# Editing a nanobody against a Chloroflexota ATP-binding protein

The target is an ATP-binding protein from Chloroflexota.

Target sequence: MKSLTLRYSGATVRDLNDIREFLESAILNLGGDENIAGDLVLAANEAVTNSLLHGYGDQPGAVSLCVETEGEDLLVRLLDSAPPFDPTTVPPPDINRPLEERPLGGLGVHMMRQLTDELVYRATDDNRNELTFIKRGVLSPVQ

Starting nanobody, numbered sequentially along the chain: EVQLVESGGGVVQPGGSLRLSCVASRIDISGDQIAWYRQTPGNQRDWLATIDSDGLAAYADSVKGRFTVSRDNAKNTVYLQMNSLRPEDTALYYCRDLDGDYWGQGTLVTVSS

In silico complex, binder last:
Amino acid sequence: MKSLTLRYSGATVRDLNDIREFLESAILNLGGDENIAGDLVLAANEAVTNSLLHGYGDQPGAVSLCVETEGEDLLVRLLDSAPPFDPTTVPPPDINRPLEERPLGGLGVHMMRQLTDELVYRATDDNRNELTFIKRGVLSPVQ
Amino acid sequence: EVQLVESGGGVVQPGGSLRLSCVASRIDISGDQIAWYRQTPGNQRDWLATIDSDGLAAYADSVKGRFTVSRDNAKNTVYLQMNSLRPEDTALYYCRDLDGDYWGQGTLVTVSS
Repeated sequence: MKSLTLRYSGATVRDLNDIREFLESAILNLGGDENIAGDLVLAANEAVTNSLLHGYGDQPGAVSLCVETEGEDLLVRLLDSAPPFDPTTVPPPDINRPLEERPLGGLGVHMMRQLTDELVYRATDDNRNELTFIKRGVLSPVQ
Repeated sequence: EVQLVESGGGVVQPGGSLRLSCVASRIDISGDQIAWYRQTPGNQRDWLATIDSDGLAAYADSVKGRFTVSRDNAKNTVYLQMNSLRPEDTALYYCRDLDGDYWGQGTLVTVSS
């Protein structure tokens, strides 16, 4: 297993570009292609944005991102210390409503599910939110 | 106590190069992920690069192709080679041990004509 990690003790939305750049670089270096990187970065960016805007509100907050390999699978883990929230329980949005009338975050979770093979939530033992984005079978076996 | 000490900062003209060092004491960083950050006055620290224990690295877009992170585990040291420096690279540069969550005190890089 190989991994790369980026940590912030007080992240804000001003850090989103740096976080996206880290994720893209880490995914490519660990063997993802540009399409895999695009999907995972977009999905993870939605989750980080939700953590910063809805979890922490207008306060800086701790965020950790880890890109990992497991066999042929590529994983992105997001940890935050915001109040517990499991985005996998959010129902699909009503796409027939105008976009400005839809709840924030519902479209983002829908997109997270569409861009990944699996989305896994866990509350850690130390009361952090852990959200894992999985692309399965995207890494070539070592020859 | 555990310390990370950055060095190698200085004044350089645009287009120039500098090599920064991050030397650890009282902790063995050979198994750790080490990152470089920089900070301008009034702003949060910006991530630049991360290197894992095997030398695999990731870079911010703003420095990709110009900066290279490397490590010498025998010297308990991580380096940041900075080429093609620009005035916007002027900042205080920090290393951080991501596994131990230790920060250095920083080294100043000034790029001016």

All structures and binding outcomes here are computed, and none has been measured.

## Design 1: T50H + L56Y + Y59R

These edits replace Thr50, Leu56 and Tyr59 in the binder's CDR2. The starting design, our first reference, has no reliable placement on the target, so the old residues have no known partners.

Incorporating the three edits is predicted to reduce affinity. The variant also lacks a dependable pose, leaving no contacts to explain the loss. The reference stays.

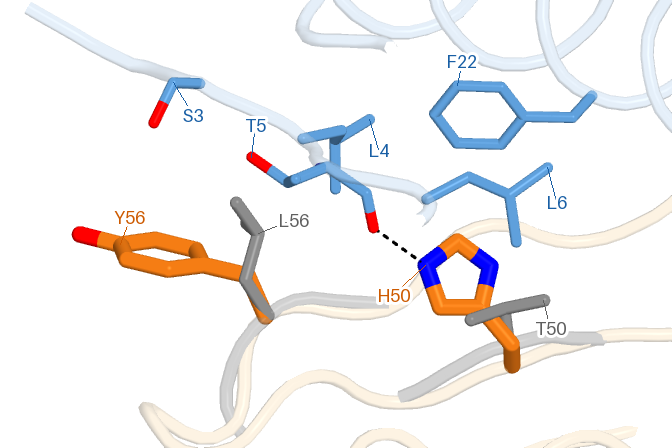
L56Y and T50H near target Ser3 to Leu6 and Phe22, with the old binder laid onto the new pose; old side chains are gray, new ones orange and target residues blue. These views use one predicted model apiece and draw its polar contacts as dashes; some don't hold up in repeat predictions, and the text doesn't count them.

## Design 2: Q33N

Gln33 in CDR1, which has no assignable contacts, is shortened by one methylene group.

In the Q33N variant, the modelled association with the target is stronger than in the reference. Asn33 brushes Ser3, Leu4 and Thr5 on a target strand. The shorter amide may fit more easily there, although such light contact is thin evidence. This design becomes the reference.

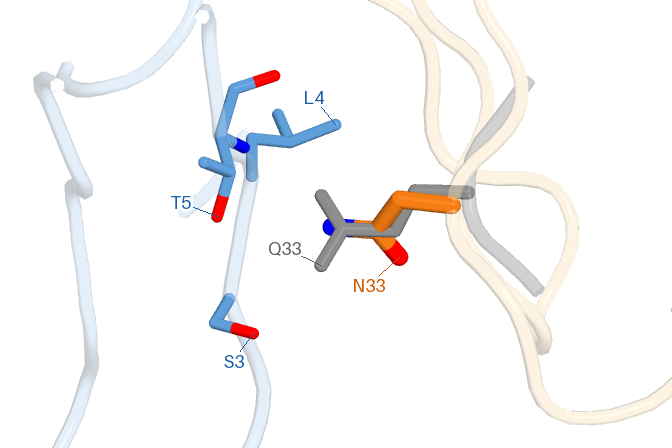
Q33N with target Ser3, Leu4 and Thr5.

## Design 3: D52N + D99R + G100D

Asp52 in CDR2 grazes the target's Ser3 and Leu4. Asp99 and Gly100 in CDR3 make no lasting contact.

The variant's predicted grip is tighter than before. Asn52 hydrogen-bonds to the backbone of target Ser3 and packs against Leu4, while Arg99 and Asp100 only skim target Arg7. The binder's Asn33 now settles against Leu4 and Thr5 and bonds to the Thr5 backbone.

Unlike aspartate, asparagine can donate a hydrogen bond, which plausibly suits an exposed strand edge. No edit is tested alone, however, so the credit belongs to the set. All three carry forward into the new reference.

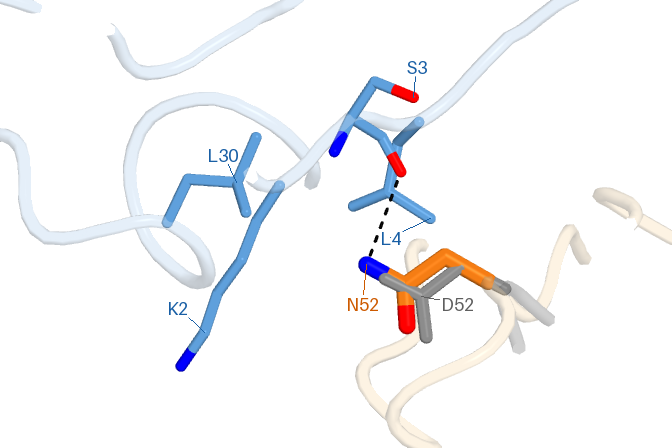
D52N with target Lys2, Ser3, Leu4 and Leu30.

## Design 4: N52L + D54W + D101W

Asn52 holds the target's Ser3 backbone and Leu4, and its CDR2 neighbor Asp54 lightly touches target Lys2. In CDR3, Asp101 lies against target Arg7 and forms a salt bridge with it.

This variant is expected to bind far less avidly than the reference, and it has no reliable pose. Losing a hydrogen bond and a salt bridge while adding bulk could explain this, but the effects cannot be separated. The edits are dropped.

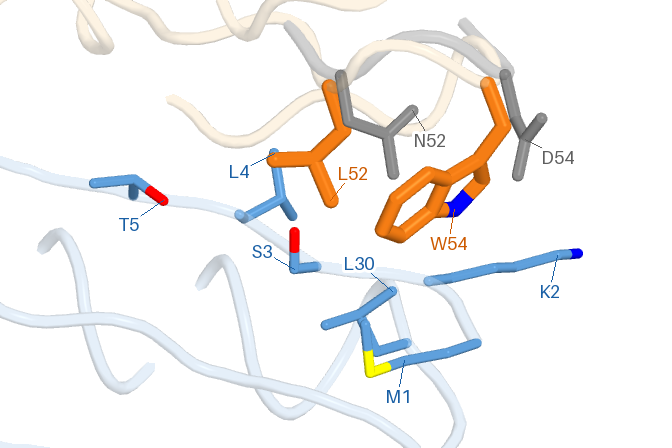
N52L and D54W near target Met1 to Thr5 and Leu30, with the variant laid onto the earlier design's pose.

## Design 5: T50G

The side chain of the binder's Thr50 hydrogen-bonds to the backbone of target Thr5.

The prediction is that T50G greatly weakens binding. No convincing pose remains. Glycine removes the hydroxyl and makes the binder's backbone more flexible, and either change could unsettle the pairing with the target strand. Thr50 stays.

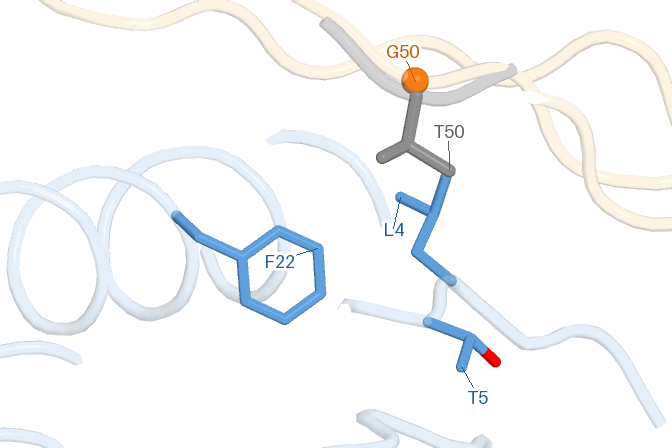
T50G near target Leu4, Thr5 and Phe22, with the variant laid onto the earlier design's pose.

## Design 6: T50L + L98F + D100R

Thr50 bonds to the target's Thr5 backbone. In CDR3, Leu98 packs against Thr5 and uses its own backbone to bond to target Arg7, which Asp100 just reaches.

Incorporating these edits is predicted to lower affinity. Leu50 packs against target Leu4 and Leu6, Phe98 meets Thr5 and Leu6, and Arg100 has no stable partner. The binder's Asp61 gains a salt bridge to target Arg20, but Asn33 loses its hold on the strand.

The hydrogen bonds from positions 33, 50 and 98 are all gone, and the new packing apparently cannot compensate. The reference is unchanged.

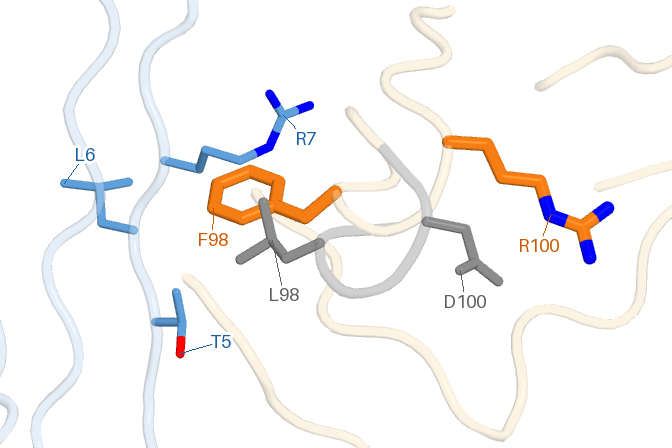
L98F and D100R with target Thr5, Leu6 and Arg7.

## Design 7: N52Q + R96F + D100L

Asn52 engages target Ser3 and Leu4, and Asp100 grazes target Arg7. Arg96 in CDR3 packs against Arg7 and bonds to its backbone, despite their shared positive charge.

In this variant, the computed interaction is far weaker than in the reference, and the pose becomes uncertain. Glutamine may be too long to reproduce the Asn52 bond, or two hydrophobic residues may sit poorly near Arg7. None of the edits is kept.

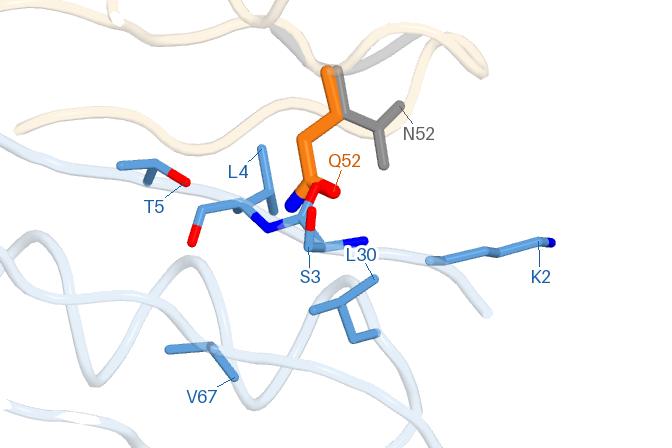
N52Q near target Lys2 to Thr5, Leu30 and Val67, with the variant laid onto the earlier design's pose.

## Design 8: R96N

Here only the binder's Arg96 changes, the residue that packs against target Arg7 and bonds to its backbone.

The R96N variant's modelled grip is about as tight as before. Asn96 makes no persistent contact with the target. Relief from charge repulsion may offset the lost bond and packing, so a visible contact need not be a net benefit. The reference keeps Arg96.

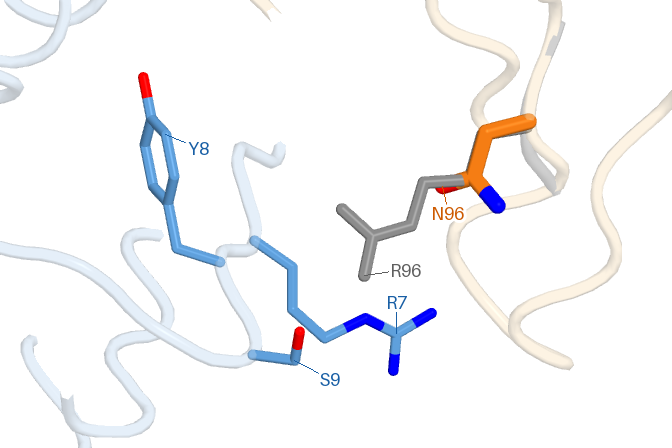
R96N with target Arg7, Tyr8 and Ser9.

## Design 9: D101N

The binder's Asp101 packs against target Arg7 and pairs with its charge. Asparagine is nearly the same shape but neutral.

The D101N variant is predicted to bind less avidly than the reference. Asn101 loses both the salt bridge and the packing. Because size hardly changes, the negative charge is probably what matters. Asp101 is retained.

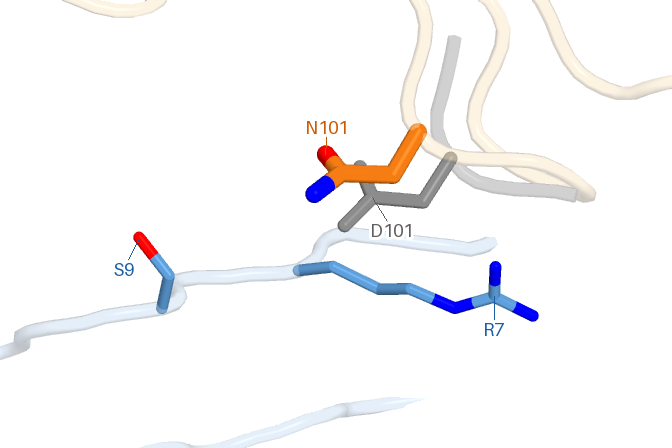
D101N with target Arg7 and Ser9.

## Design 10: D32N + N33P + A57I

In CDR1, Asp32 has no regular partner, while Asn33 packs against target Leu4 and Thr5 and bonds to the Thr5 backbone. The backbone of Ala57 in CDR2 bonds to Asn29 on a target helix.

These edits are expected to weaken binding sharply. The variant has no trustworthy pose. Proline cannot supply the Asn33 hydrogen bond and isoleucine may crowd the helix, though neither is tested alone. The reference stands.

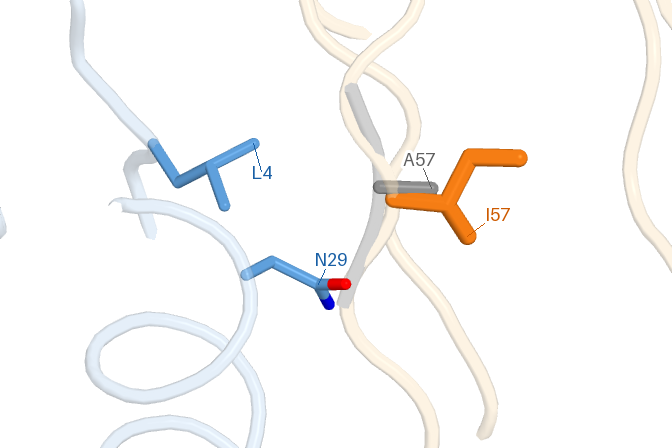
A57I with target Leu4 and Asn29.

## Design 11: A58L

The methyl group of Ala58 in CDR2 nestles against Phe22, Ser25 and Ala26 of the target helix.

Incorporating A58L is predicted to reduce affinity severely, and the binder no longer finds a clear placement. Alanine probably fills the available room, so leucine would push the surfaces apart even though it is also hydrophobic. Ala58 stays.

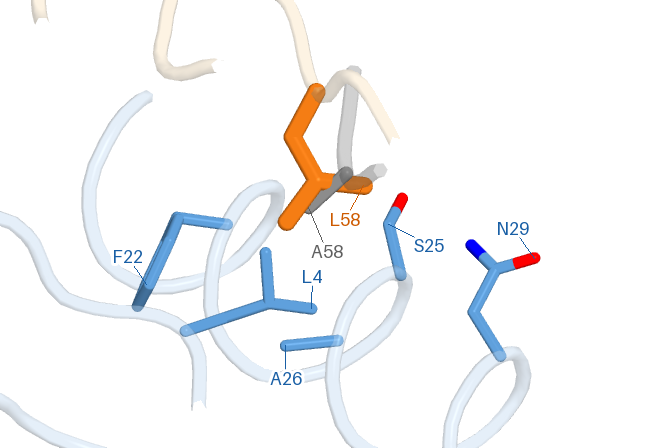
A58L with target Leu4, Phe22, Ser25, Ala26 and Asn29.

## Design 12: L98N

The binder's Leu98 packs against target Thr5, and its backbone bonds to Arg7. The edit substitutes a polar side chain of similar size.

In the L98N variant, predicted binding is far stronger than in the reference. Asn98 keeps both interactions and adds a side-chain hydrogen bond to the Arg7 backbone. Framework residue Gln44 also gains packing and a hydrogen bond with target Arg14, while the binder's Asn33 and Asp101 stop packing against Leu4 and Arg7, respectively.

The extra bond to the strand may seat the whole binder more favorably. This design becomes the reference.

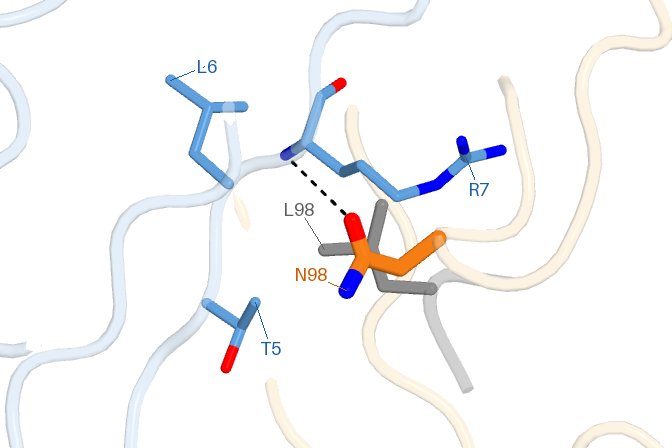
L98N with target Thr5, Leu6 and Arg7.

## Design 13: N33I + L56I + A57L

Asn33 packs against target Thr5 and bonds to its backbone. Leu56 skims target Leu4 and Leu30, and the Ala57 backbone bonds to target Asn29.

The variant's computed grip is much looser than before. Ile33 packs against Leu4, Ile56 meets Lys2, Leu4 and Leu30, and Leu57 keeps the Asn29 bond. However, the hydrogen bond at position 33 disappears, as do those from the binder's Gln44 to target Arg14 and Asp15 and from the Asn98 side chain to Arg7.

As in design 6, added packing seems a poor trade for hydrogen bonds. The edits are discarded.

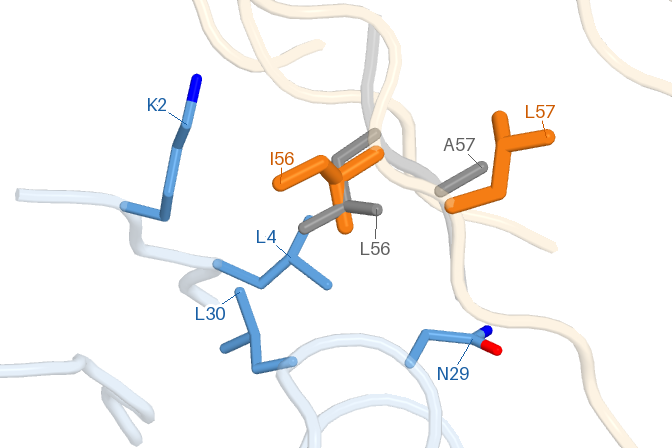
L56I and A57L with target Lys2, Leu4, Asn29 and Leu30.

## Design 14: N98V

The binder's Asn98 rests on target Thr5 and bonds to Arg7 through both its backbone and its side chain.

The N98V variant is expected to bind less avidly than the reference. Val98 packs against Thr5, Leu6 and Arg7 and keeps the backbone bond, and the binder's Arg99 adds another to Arg7. Yet Asp101 loses its salt bridge and Gln44 stops packing against target Arg14. Valine also cannot form the side-chain bond, a likely part of the cost. Asn98 remains.

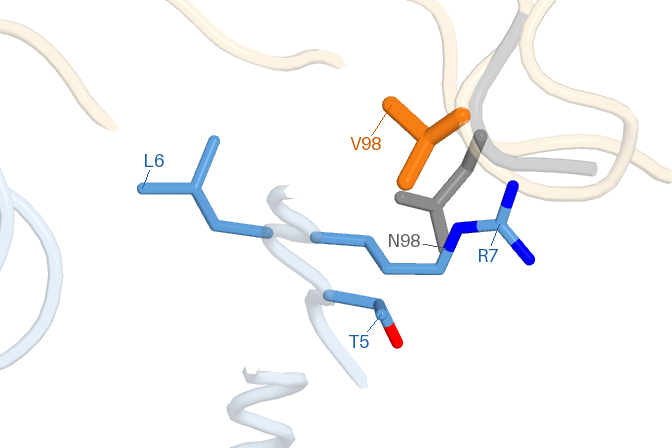
N98V with target Thr5, Leu6 and Arg7.

## Design 15: Y59R

Tyr59 in CDR2 bonds through its backbone to target Ser25. This edit, part of design 1, now appears alone.

The prediction is that Y59R weakens binding substantially. Arg59 keeps the Ser25 bond, so local contacts do not explain the result. Elsewhere, the binder's Tyr37 gains contacts with target Leu6 and Arg7, and Thr50 regains its bond to Thr5. Meanwhile, Gln44 releases target Arg14 and Asn98 loses its side-chain bond.

These scattered changes suggest a shift in how the binder sits. Tyr59 is kept.

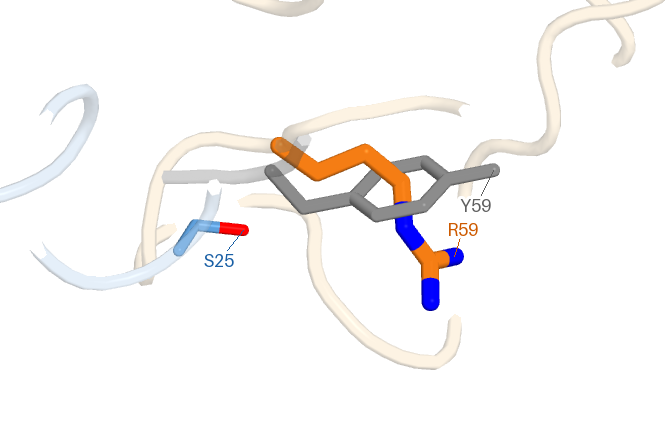
Y59R with target Ser25.

## Design 16: N98M

Asn98, with its packing on target Thr5 and two bonds to Arg7, is exchanged for a longer, nonpolar residue.

Incorporating N98M is predicted to cut affinity sharply. Met98 packs against Leu6 and Arg7 and keeps only the backbone bond. The binder's Gln44 lets go of target Arg14, and Trp47 loses a backbone bond to target Asp18.

Leucine, valine and methionine all trail asparagine here, which supports the inference that its amide is the useful feature. The reference stays.

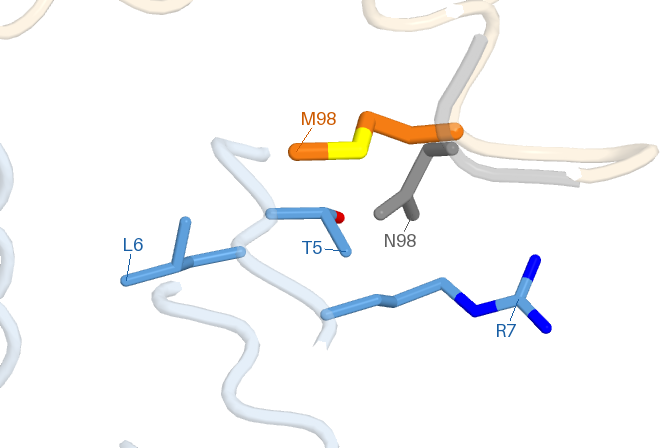
N98M with target Thr5, Leu6 and Arg7.

## What the target wants from a binder

The best design overall is design 12, carrying Q33N + D52N + L98N + D99R + G100D. It has a confidently modelled interface and is predicted to bind far better than the start.

Final sequence: EVQLVESGGGVVQPGGSLRLSCVASRIDISGDNIAWYRQTPGNQRDWLATINSDGLAAYADSVKGRFTVSRDNAKNTVYLQMNSLRPEDTALYYCRDNRDDYWGQGTLVTVSS

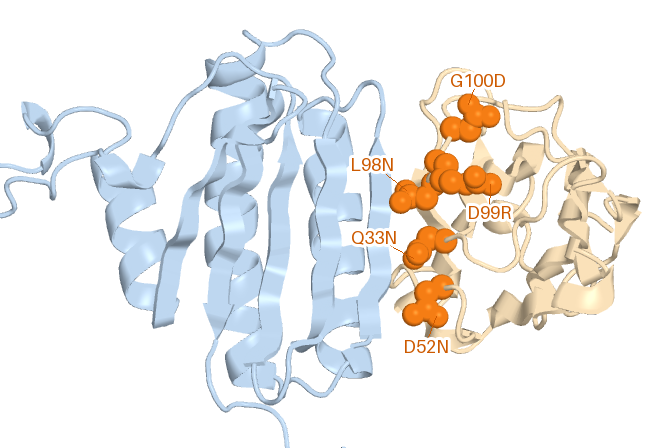
The whole final complex, with the target pale blue, the binder pale orange and side chains that differ from the start shown as orange spheres.

Along the target strand from Ser3 to Arg7, the predictions favor short polar side chains that bond to the backbone. The binder's Asn52, Asn33 and Asn98 reach Ser3, Thr5 and Arg7, respectively, with the clearest evidence at position 98. They also favor a negative charge at binder position 101 to pair with Arg7, whereas position 96 tolerates asparagine. Every variant replacing Thr50 fares worse, although its bond to Thr5 is absent from the final pose.

Along the target helix, the predictions favor a small residue at binder position 58 and tyrosine over arginine at 59, with the backbones of Ala57 and Tyr59 bonding to Asn29 and Ser25. The framework contributes too, though it is never edited. Trp47 packs against target Leu6, Asp18, Glu21 and Phe22, Asp61 contacts Glu21, and Gln44 bonds to Arg14 and Asp15.

The predictions disfavor adding bulk at position 58, neutralizing Asp101, and trading hydrogen bonds to the target strand for hydrophobic packing.